An arginine in a loop of the target, a RelE/ParE family toxin from a Pirellulaceae type II toxin-antitoxin system, meets the starting minibinder through its charge, its long side chain and its backbone.

Target sequence: MNYRFHPEAESELHEAYDYYEAKREGLGGRFGEAFREALARVLQRPLAWGLLEAPYRLCRLKRFPYGILYEPREEEVIIVAVMHLHRGPGYWKDRVGPQ

Starting binder, 90 residues: NSFYVDEEEEEEEGLSPEDKKAVKTFRKHRKALKKRFGDDVVALLTAEEEGGETEYWLTAEYKDKVAIIEFSNPDELDAIFKRVVKEFDQ

The two are predicted to dock like this:
């Protein structure tokens, strides 16, 4: 399954990486591993993870309080947010159209 | 395989007695953290199997403070959370 990032989601990934690396050397790398593992789960089974708000789904990272918010499409997955779980609900909606 | 426990509660089905103990102890301390520091506290327990052994990860966040602690024995959780409380009080 192919995927692409919304630009703001890609920024969130880099910001989270940098945040954890600033807390402890190497912790950003562990965040990156957890992200890649979660992304692999999304791409392997795009419809397996819980609906947050149709058609958008959330797959949580292990070890970090983050999730991949995504839209499964016919030929690709769109990564809409790399979302901290305590962030306000719906902040990502400006990134998406009425699809 | 692995499991995690967060705000939305995982089911305990299929967990070993050791993992159930870890989850129960974690939930107790998460509740205490939230009572002491408020709902801004984030706490997550992860377990991962590696080469026939289980390794646990506690992640706790409050404001700018992050505690991420790897451990092998659920009996360590009481001491680990005492350290987290001290860190968050600073």
């Amino acid at each position: 399954m192919n995927y692409r990032f919304h630009p703001e989601a890609e920024s969130e990934l880099h910001e989270a990486y940098d945040y954890y690396e600033a807390k402890r050397e190497g912790l950003g790398g562990r965040f990156g591993e957890a992200f890649r593992e979660a992304l692999a789960r999304v791409l392997q089974r795009p419809l397996a993870w819980g609906l947050l708000e149709a058609p958008y789904r959330l797959c949580r990272l292990k070890r970090f309080p983050y999730g991949i918010l995504y839209e499964p499409r016919e030929e690709e997955v769109i990564i809409v947010a790399v979302m901290h779980l305590h962030r306000g609900p719906g902040y990502w909606k400006d990134r998406v159209g009425p699809q | 395989n692995s499991f995690y426990v967060d705000e939305e509660e995982e089911e305990e089905e299929g967990l070993s007695p050791e993992d159930k103990k870890a989850v129960k102890t974690f939930r107790k301390h998460r509740k205490a953290l939230k009572k002491r520091f408020g709902d801004d506290v984030v706490a997550l327990l992860t377990a991962e199997e590696e080469g026939g052994e289980t390794e646990y990860w506690l992640t706790a966040e409050y404001k700018d403070k992050v505690a991420i602690i790897e451990f092998s024995n659920p009996d360590e959780l009481d001491a680990i959370f005492k350290r987290v409380v001290k860190e968050f009080d600073q």

That arginine is the target's Arg63, and it faces the binder's β-strands. All structures and outcomes here are computed rather than measured, and real binding may differ. Each trial edits the incumbent, the best design so far. Edited residues always belong to the binder, and the partners they touch belong to the target.

## Trial 1: Asp6 and Trp57

Asp6 to Gln replaces a salt-bridge partner of Arg60, and Trp57 to Gln removes a ring lying against Arg30 and Arg63. The variant scores far below the starting design, which stays. No reliable pose emerges, so the contacts cannot show which edit is responsible.

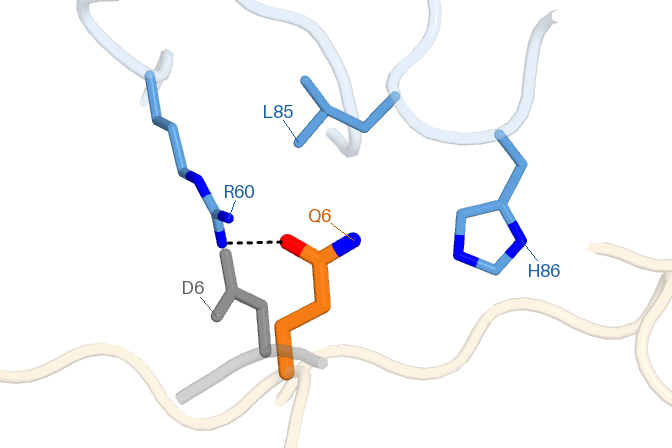
Asp6 to Gln near target Arg60, Leu85 and His86, with the old side chain gray, the new one orange and target residues blue. Each close-up shows one of several predicted models, with close polar atoms joined by dashes; the text follows the consensus of the predictions, so the two can differ.

## Trial 2: Ile68

Ile68 to Phe enlarges a fifth-strand residue that touches Leu27 and Phe64 and hydrogen bonds through its backbone to Arg24. Predicted to bind more tightly, this design becomes the incumbent.

Phe68 keeps those contacts and also rests against Arg24, Arg30 and Arg63, although the binder's Glu8 loses its salt bridge to Arg60. The ring probably fills more of a patch formed by hydrophobic residues and arginine side chains.

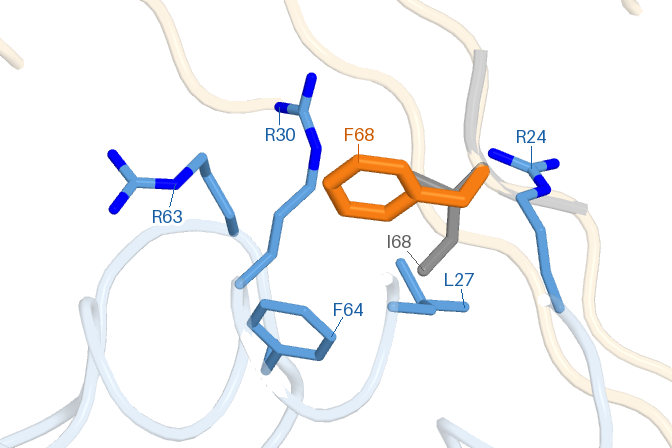
Ile68 to Phe among target Arg24, Leu27, Arg30, Arg63 and Phe64.

## Trial 3: Glu48, Glu61 and Phe68

Glu48 to Val removes a charge that pairs with Lys62 and Arg63 but lies near the like-charged Glu37. Glu61 to Phe replaces a hydrogen-bond partner of Tyr20 and His84, and Phe68 to Ser takes the ring off Leu27 and Phe64. By the score, the result is far inferior, and it is dropped. It cannot be placed with confidence, plausibly because polar and nonpolar contacts go at once.

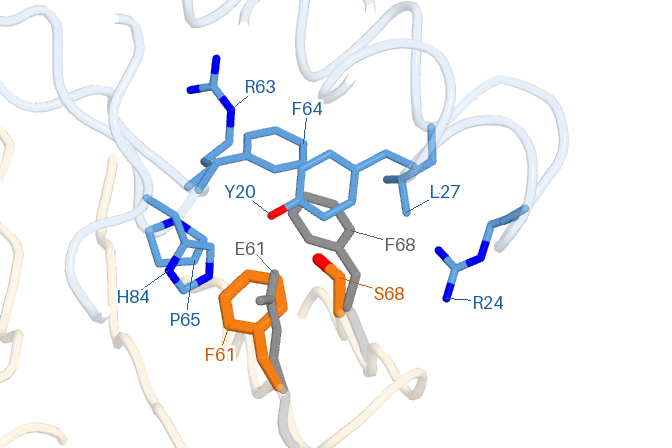
Phe68 to Ser and Glu61 to Phe, overlaid on the incumbent's pose near target Tyr20, Leu27, Phe64 and His84.

## Trial 4: Glu61 and Val66

Glu61 to Phe again changes the residue facing Tyr20, Pro65 and His84, while Val66 to Asp alters one nestled against Tyr19, Tyr20 and Lys23. The variant is predicted to bind far more weakly, so the incumbent stays. The new pose is uncertain; lost hydrogen bonds or a charge pressed against the tyrosines could each be the cause.

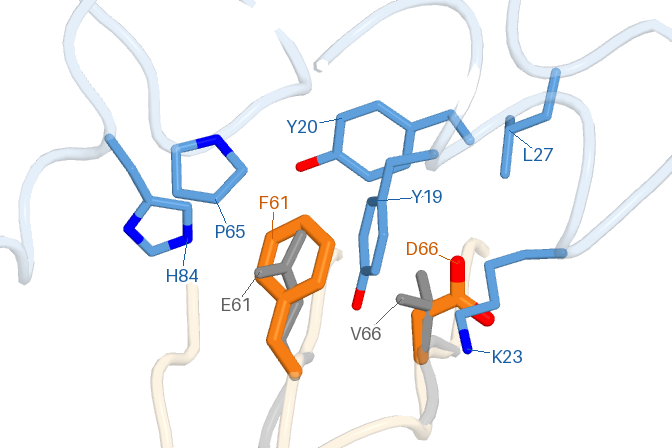
Glu61 to Phe and Val66 to Asp, overlaid on the incumbent's pose near target Tyr19, Tyr20, Lys23 and His84.

## Trial 5: Glu7 and Glu9

Glu7 to Asp shortens a loop residue that grazes His86, and Glu9 to Tyr changes a second-strand residue with no lasting contact. The pair scores above the incumbent and is carried forward.

Asp7 hydrogen bonds to His86, Tyr9 brushes Arg60, and the binder's Tyr4 gains contact with Lys62. The shorter acid may meet the histidine at a better distance, though neither edit is tested alone.

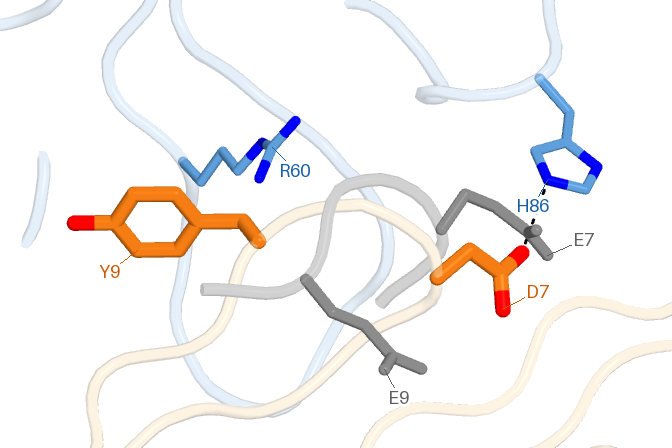
Glu7 to Asp and Glu9 to Tyr beside target Arg60 and His86.

## Trial 6: Glu61

Glu61 to Val changes only the fourth-strand residue that hydrogen bonds to Tyr20 and His84 and leans on Tyr20 and Pro65. This variant scores far below the incumbent and is discarded. It has no dependable pose. Valine's side chain cannot hydrogen bond, which suggests that the glutamate's bonds help hold the binder in place.

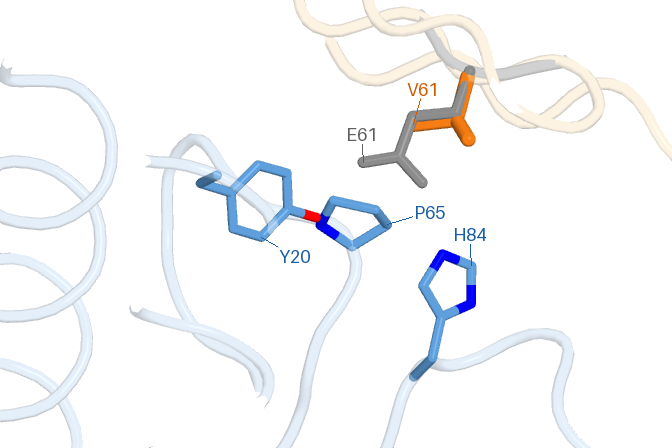
Glu61 to Val, overlaid on the incumbent's pose near target Tyr20, Pro65 and His84.

## Trial 7: Glu12 and Trp57

Glu12 to Thr alters a loop residue with no regular partner, and Trp57 to Thr shrinks one resting on Arg63. Superior by the score, the variant takes over as incumbent.

Thr57 still touches Arg63, and Thr12 remains free. The binder's Ser2 and Tyr4 lose their hold on Lys62, and its Asp6 loses the salt bridge to Arg60. Threonine generally suits β-strands, but the contacts do not explain the gain.

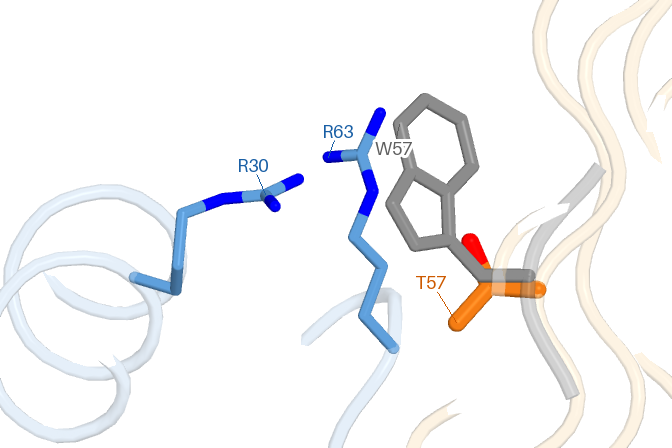
Trp57 to Thr beside target Arg30 and Arg63.

## Trial 8: Tyr4 and Glu61

Tyr4 to Glu replaces a first-strand ring lying on Arg60, and Glu61 to Ile replaces the partner of Tyr20 and His84. Predicted binding is far weaker, and neither edit is kept.

Glu4 touches Lys62 instead, while Ile61 retains only Pro65. The binder's Ser2 and Asp6 regain their bonds, but the missing hydrogen bonds at position 61 probably matter more, as the valine result suggests.

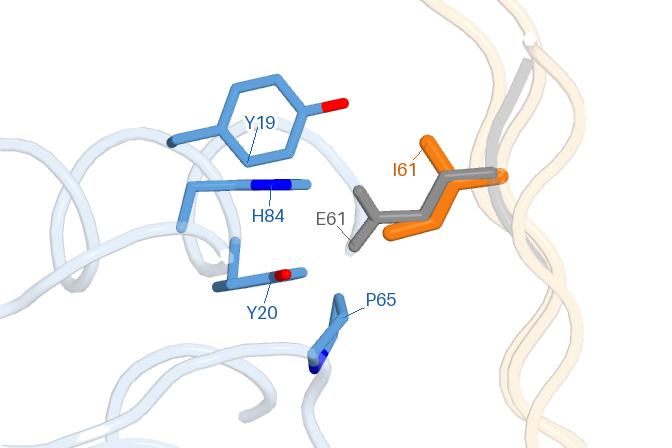
Glu61 to Ile among target Tyr19, Tyr20, Pro65 and His84.

## Trial 9: Asp7, Glu48 and Phe68

Asp7 to Glu lengthens a neighbor of His86, Glu48 to Gly deletes the side chain paired with Arg63, and Phe68 to Leu replaces the ring touching Leu27, Arg30, Arg63 and Phe64. The incumbent holds, as the variant scores below it.

Glu7 only skims His86, Gly48 has no stable contact, and Leu68 no longer reaches Arg30 or Arg63. Any of these losses could contribute.

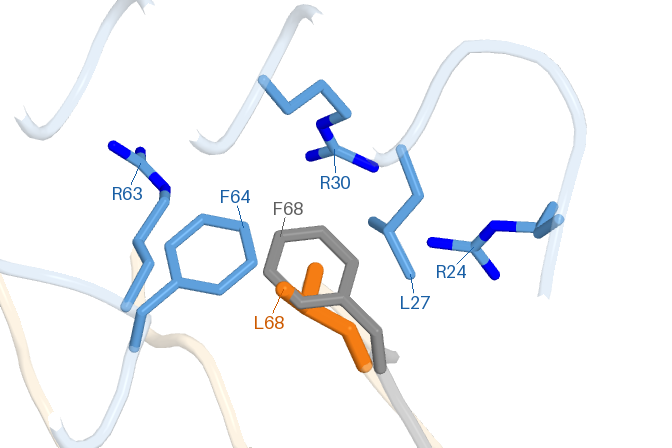
Phe68 to Leu among target Arg24, Leu27, Arg30, Arg63 and Phe64.

## Trial 10: Tyr9 and Phe68

Tyr9 to Trp enlarges a ring now resting on Arg60, and Phe68 to Leu again changes the residue amid Leu27, Arg30, Arg63 and Phe64. This combination is inferior by the score and is set aside.

Trp9 stays on Arg60, but Leu68 keeps only Phe64 and its backbone bond to Arg24. Reduced packing is a plausible cause in both leucine variants, though neither isolates it.

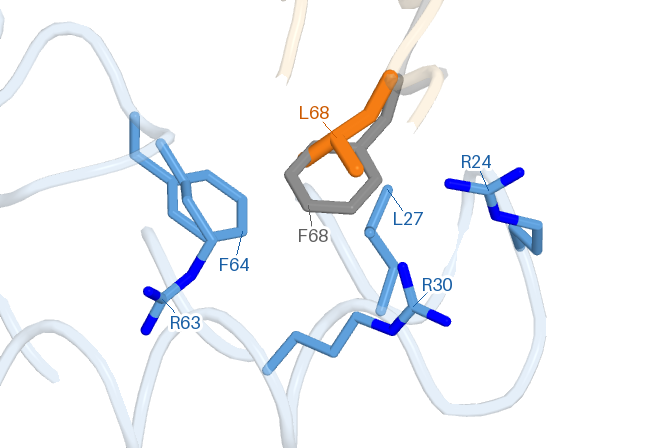
Phe68 to Leu with target Arg24, Leu27, Arg30, Arg63 and Phe64.

## Trial 11: Ser2, Glu8 and Gly51

Ser2 to Asn, Glu8 to Asn and Gly51 to Asn all fall in loops. Of the old residues, only Ser2 reaches the target, lightly, at Lys62. The variant is predicted to bind more tightly and becomes the incumbent. None of the asparagines makes a persistent contact, so the interface offers no explanation.

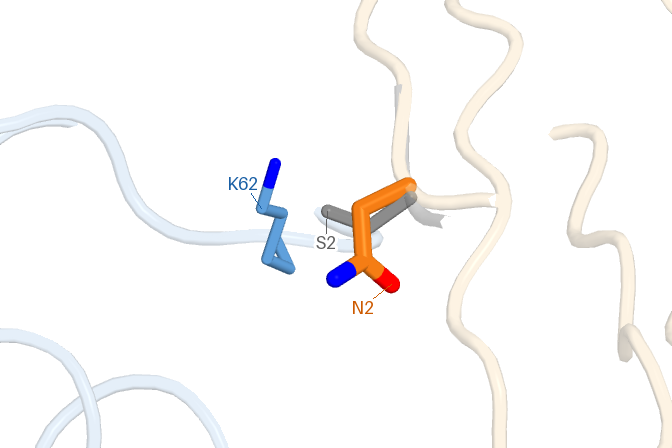
Ser2 to Asn near target Lys62.

## Trial 12: Glu61 and Glu70

Glu61 to Gln neutralizes the partner of Tyr20 and His84, and Glu70 to Asp shortens the acid paired with Arg30. The result scores below the incumbent and is not kept.

Asp70 preserves the salt bridge, while Gln61 bonds to Tyr20 but no longer to His84. A carboxylate may serve both partners better than an amide, although the shorter acid could also play a part.

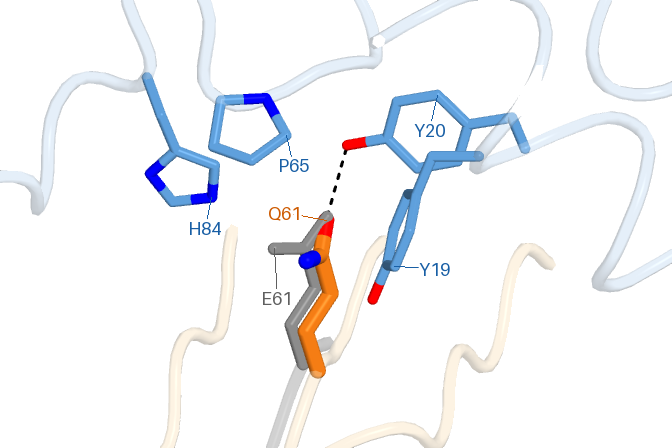
Glu61 to Gln among target Tyr19, Tyr20, Pro65 and His84.

## Trial 13: Tyr9, Val42 and Thr57

Tyr9 to Glu changes the ring on Arg60, Val42 to Phe enlarges a third-strand residue against Pro65 and His86, and Thr57 to Tyr enlarges one against Arg63. Far inferior by the score, the variant is dropped.

Glu9 forms a salt bridge with Arg60, and both new rings keep their predecessors' partners. However, the binder's Asp6 loses a hydrogen bond it had acquired to His86, and its Leu44 leaves Pro65. Crowding by Phe42 is one possible cause.

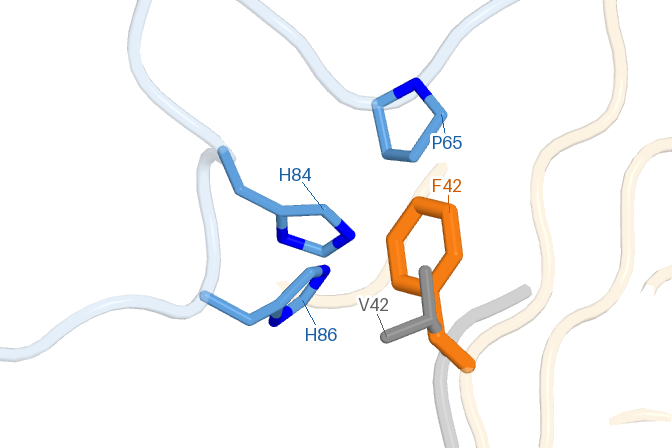
Val42 to Phe beside target Pro65, His84 and His86.

## Trial 14: Asp6, His29 and Glu53

Asp6 to Asn neutralizes the residue hydrogen bonded to His86. His29 to Asn, in a helix, and Glu53 to Val, in a strand, alter residues without steady partners. The variant scores about level with the incumbent, which stays. Asn6 merely brushes Leu85, and the binder's Asp7 and Leu44 leave His86 and Pro65 respectively, so those contacts seem to count for little.

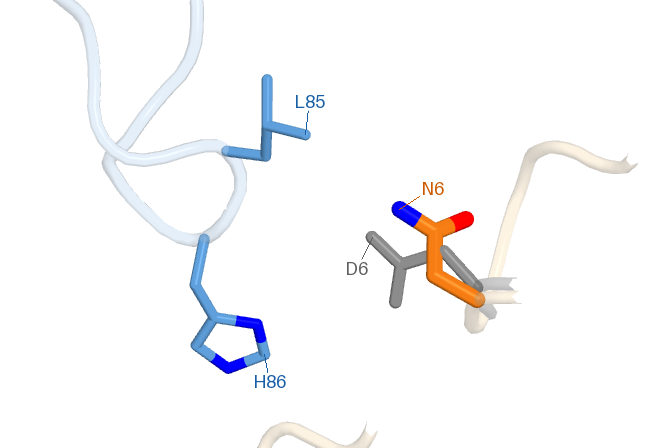
Asp6 to Asn near target Leu85 and His86.

## Trial 15: Asp7, Phe68 and Asp78

Asp7 to Gly removes a side chain touching His86, Phe68 to Gln replaces the ring amid Leu27, Arg30, Arg63 and Phe64, and Asp78 to Glu alters a helix residue outside the interface. The design is predicted to bind far more weakly and is discarded.

Gly7 and Glu78 have no lasting contacts. Gln68 still touches Leu27 and Phe64 and adds a hydrogen bond to Arg63's backbone, but packing against Arg30 and Arg63 is gone. An amide may suit this partly hydrophobic patch poorly, and glycine may loosen the loop.

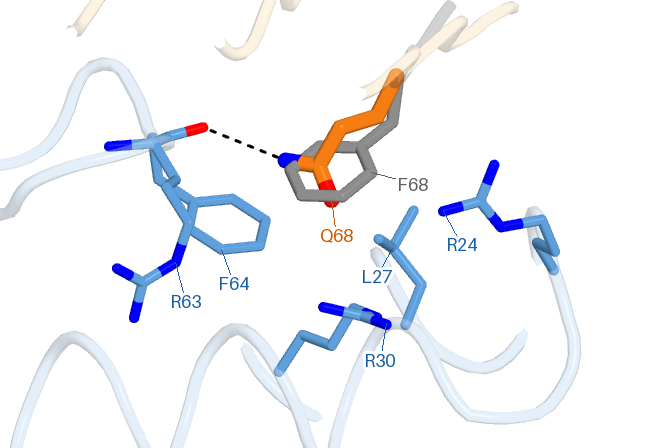
Phe68 to Gln among target Arg24, Leu27, Arg30, Arg63 and Phe64.

## Trial 16: Asp6 and Glu50

Asp6 to Asn again changes the partner of His86, while Glu50 to Lys reverses a strand charge with no regular contact. Predicted binding is essentially unchanged, and the incumbent remains. Asn6 grazes Leu85 and His86, and Lys50 stays free. The binder's Asp7 gains a hydrogen bond to His86, perhaps compensating.

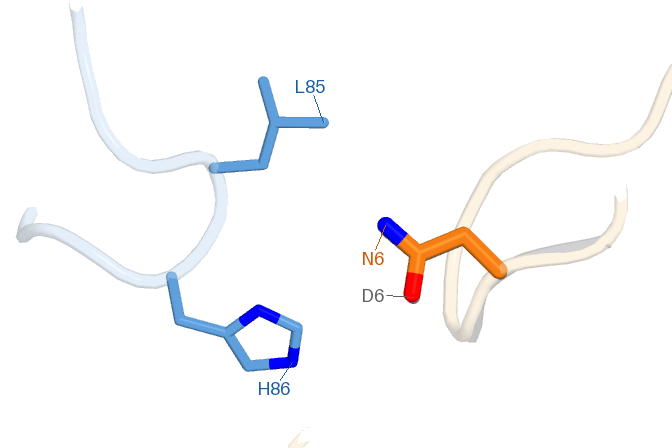
Asp6 to Asn beside target Leu85 and His86.

## The best design

The design from trial 11 is the best overall and scores far above the start. It carries Ser2 to Asn, Glu7 to Asp, Glu8 to Asn, Glu9 to Tyr, Glu12 to Thr, Gly51 to Asn, Trp57 to Thr and Ile68 to Phe.

Final sequence: NNFYVDDNYEETEGLSPEDKKAVKTFRKHRKALKKRFGDDVVALLTAEEENGETEYTLTAEYKDKVAFIEFSNPDELDAIFKRVVKEFDQ

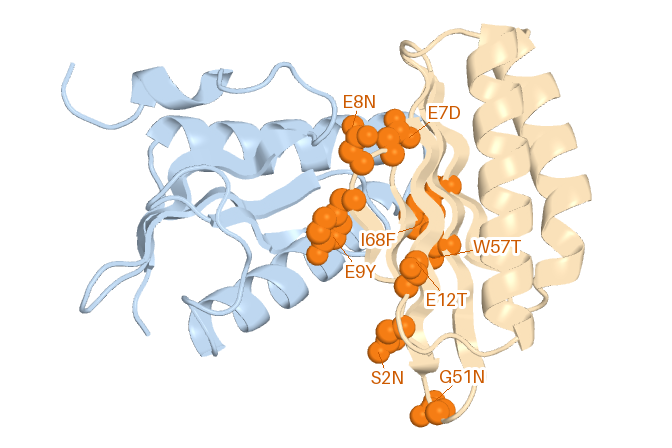
The final complex, with the target pale blue, the binder pale orange and side chains that differ from the start as orange spheres.

## What this target wants

The predictions most clearly favor two binder residues: a glutamate at position 61, hydrogen bonded to the target's Tyr20 and His84, and a phenylalanine at 68, against its Leu27, Phe64 and neighboring arginines. Single edits support both.

The remaining evidence is less direct. The favored design has compact hydrophobic side chains at 42, 44 and 66, threonines at 46 and 59 bonding to the backbone of the target's Arg63, and another at 57 resting against that residue. Acids at 48 and 70 pair with the target's Arg63 and Arg30, and tyrosines at 4 and 9 lie on its Arg60. Position 6 appears to tolerate asparagine.

The predictions argue most strongly against hydrophobic side chains at binder position 61. Judging from combined edits, they also disfavor an amide there, smaller or polar residues at 68, an acid at 66 and extra bulk at 42.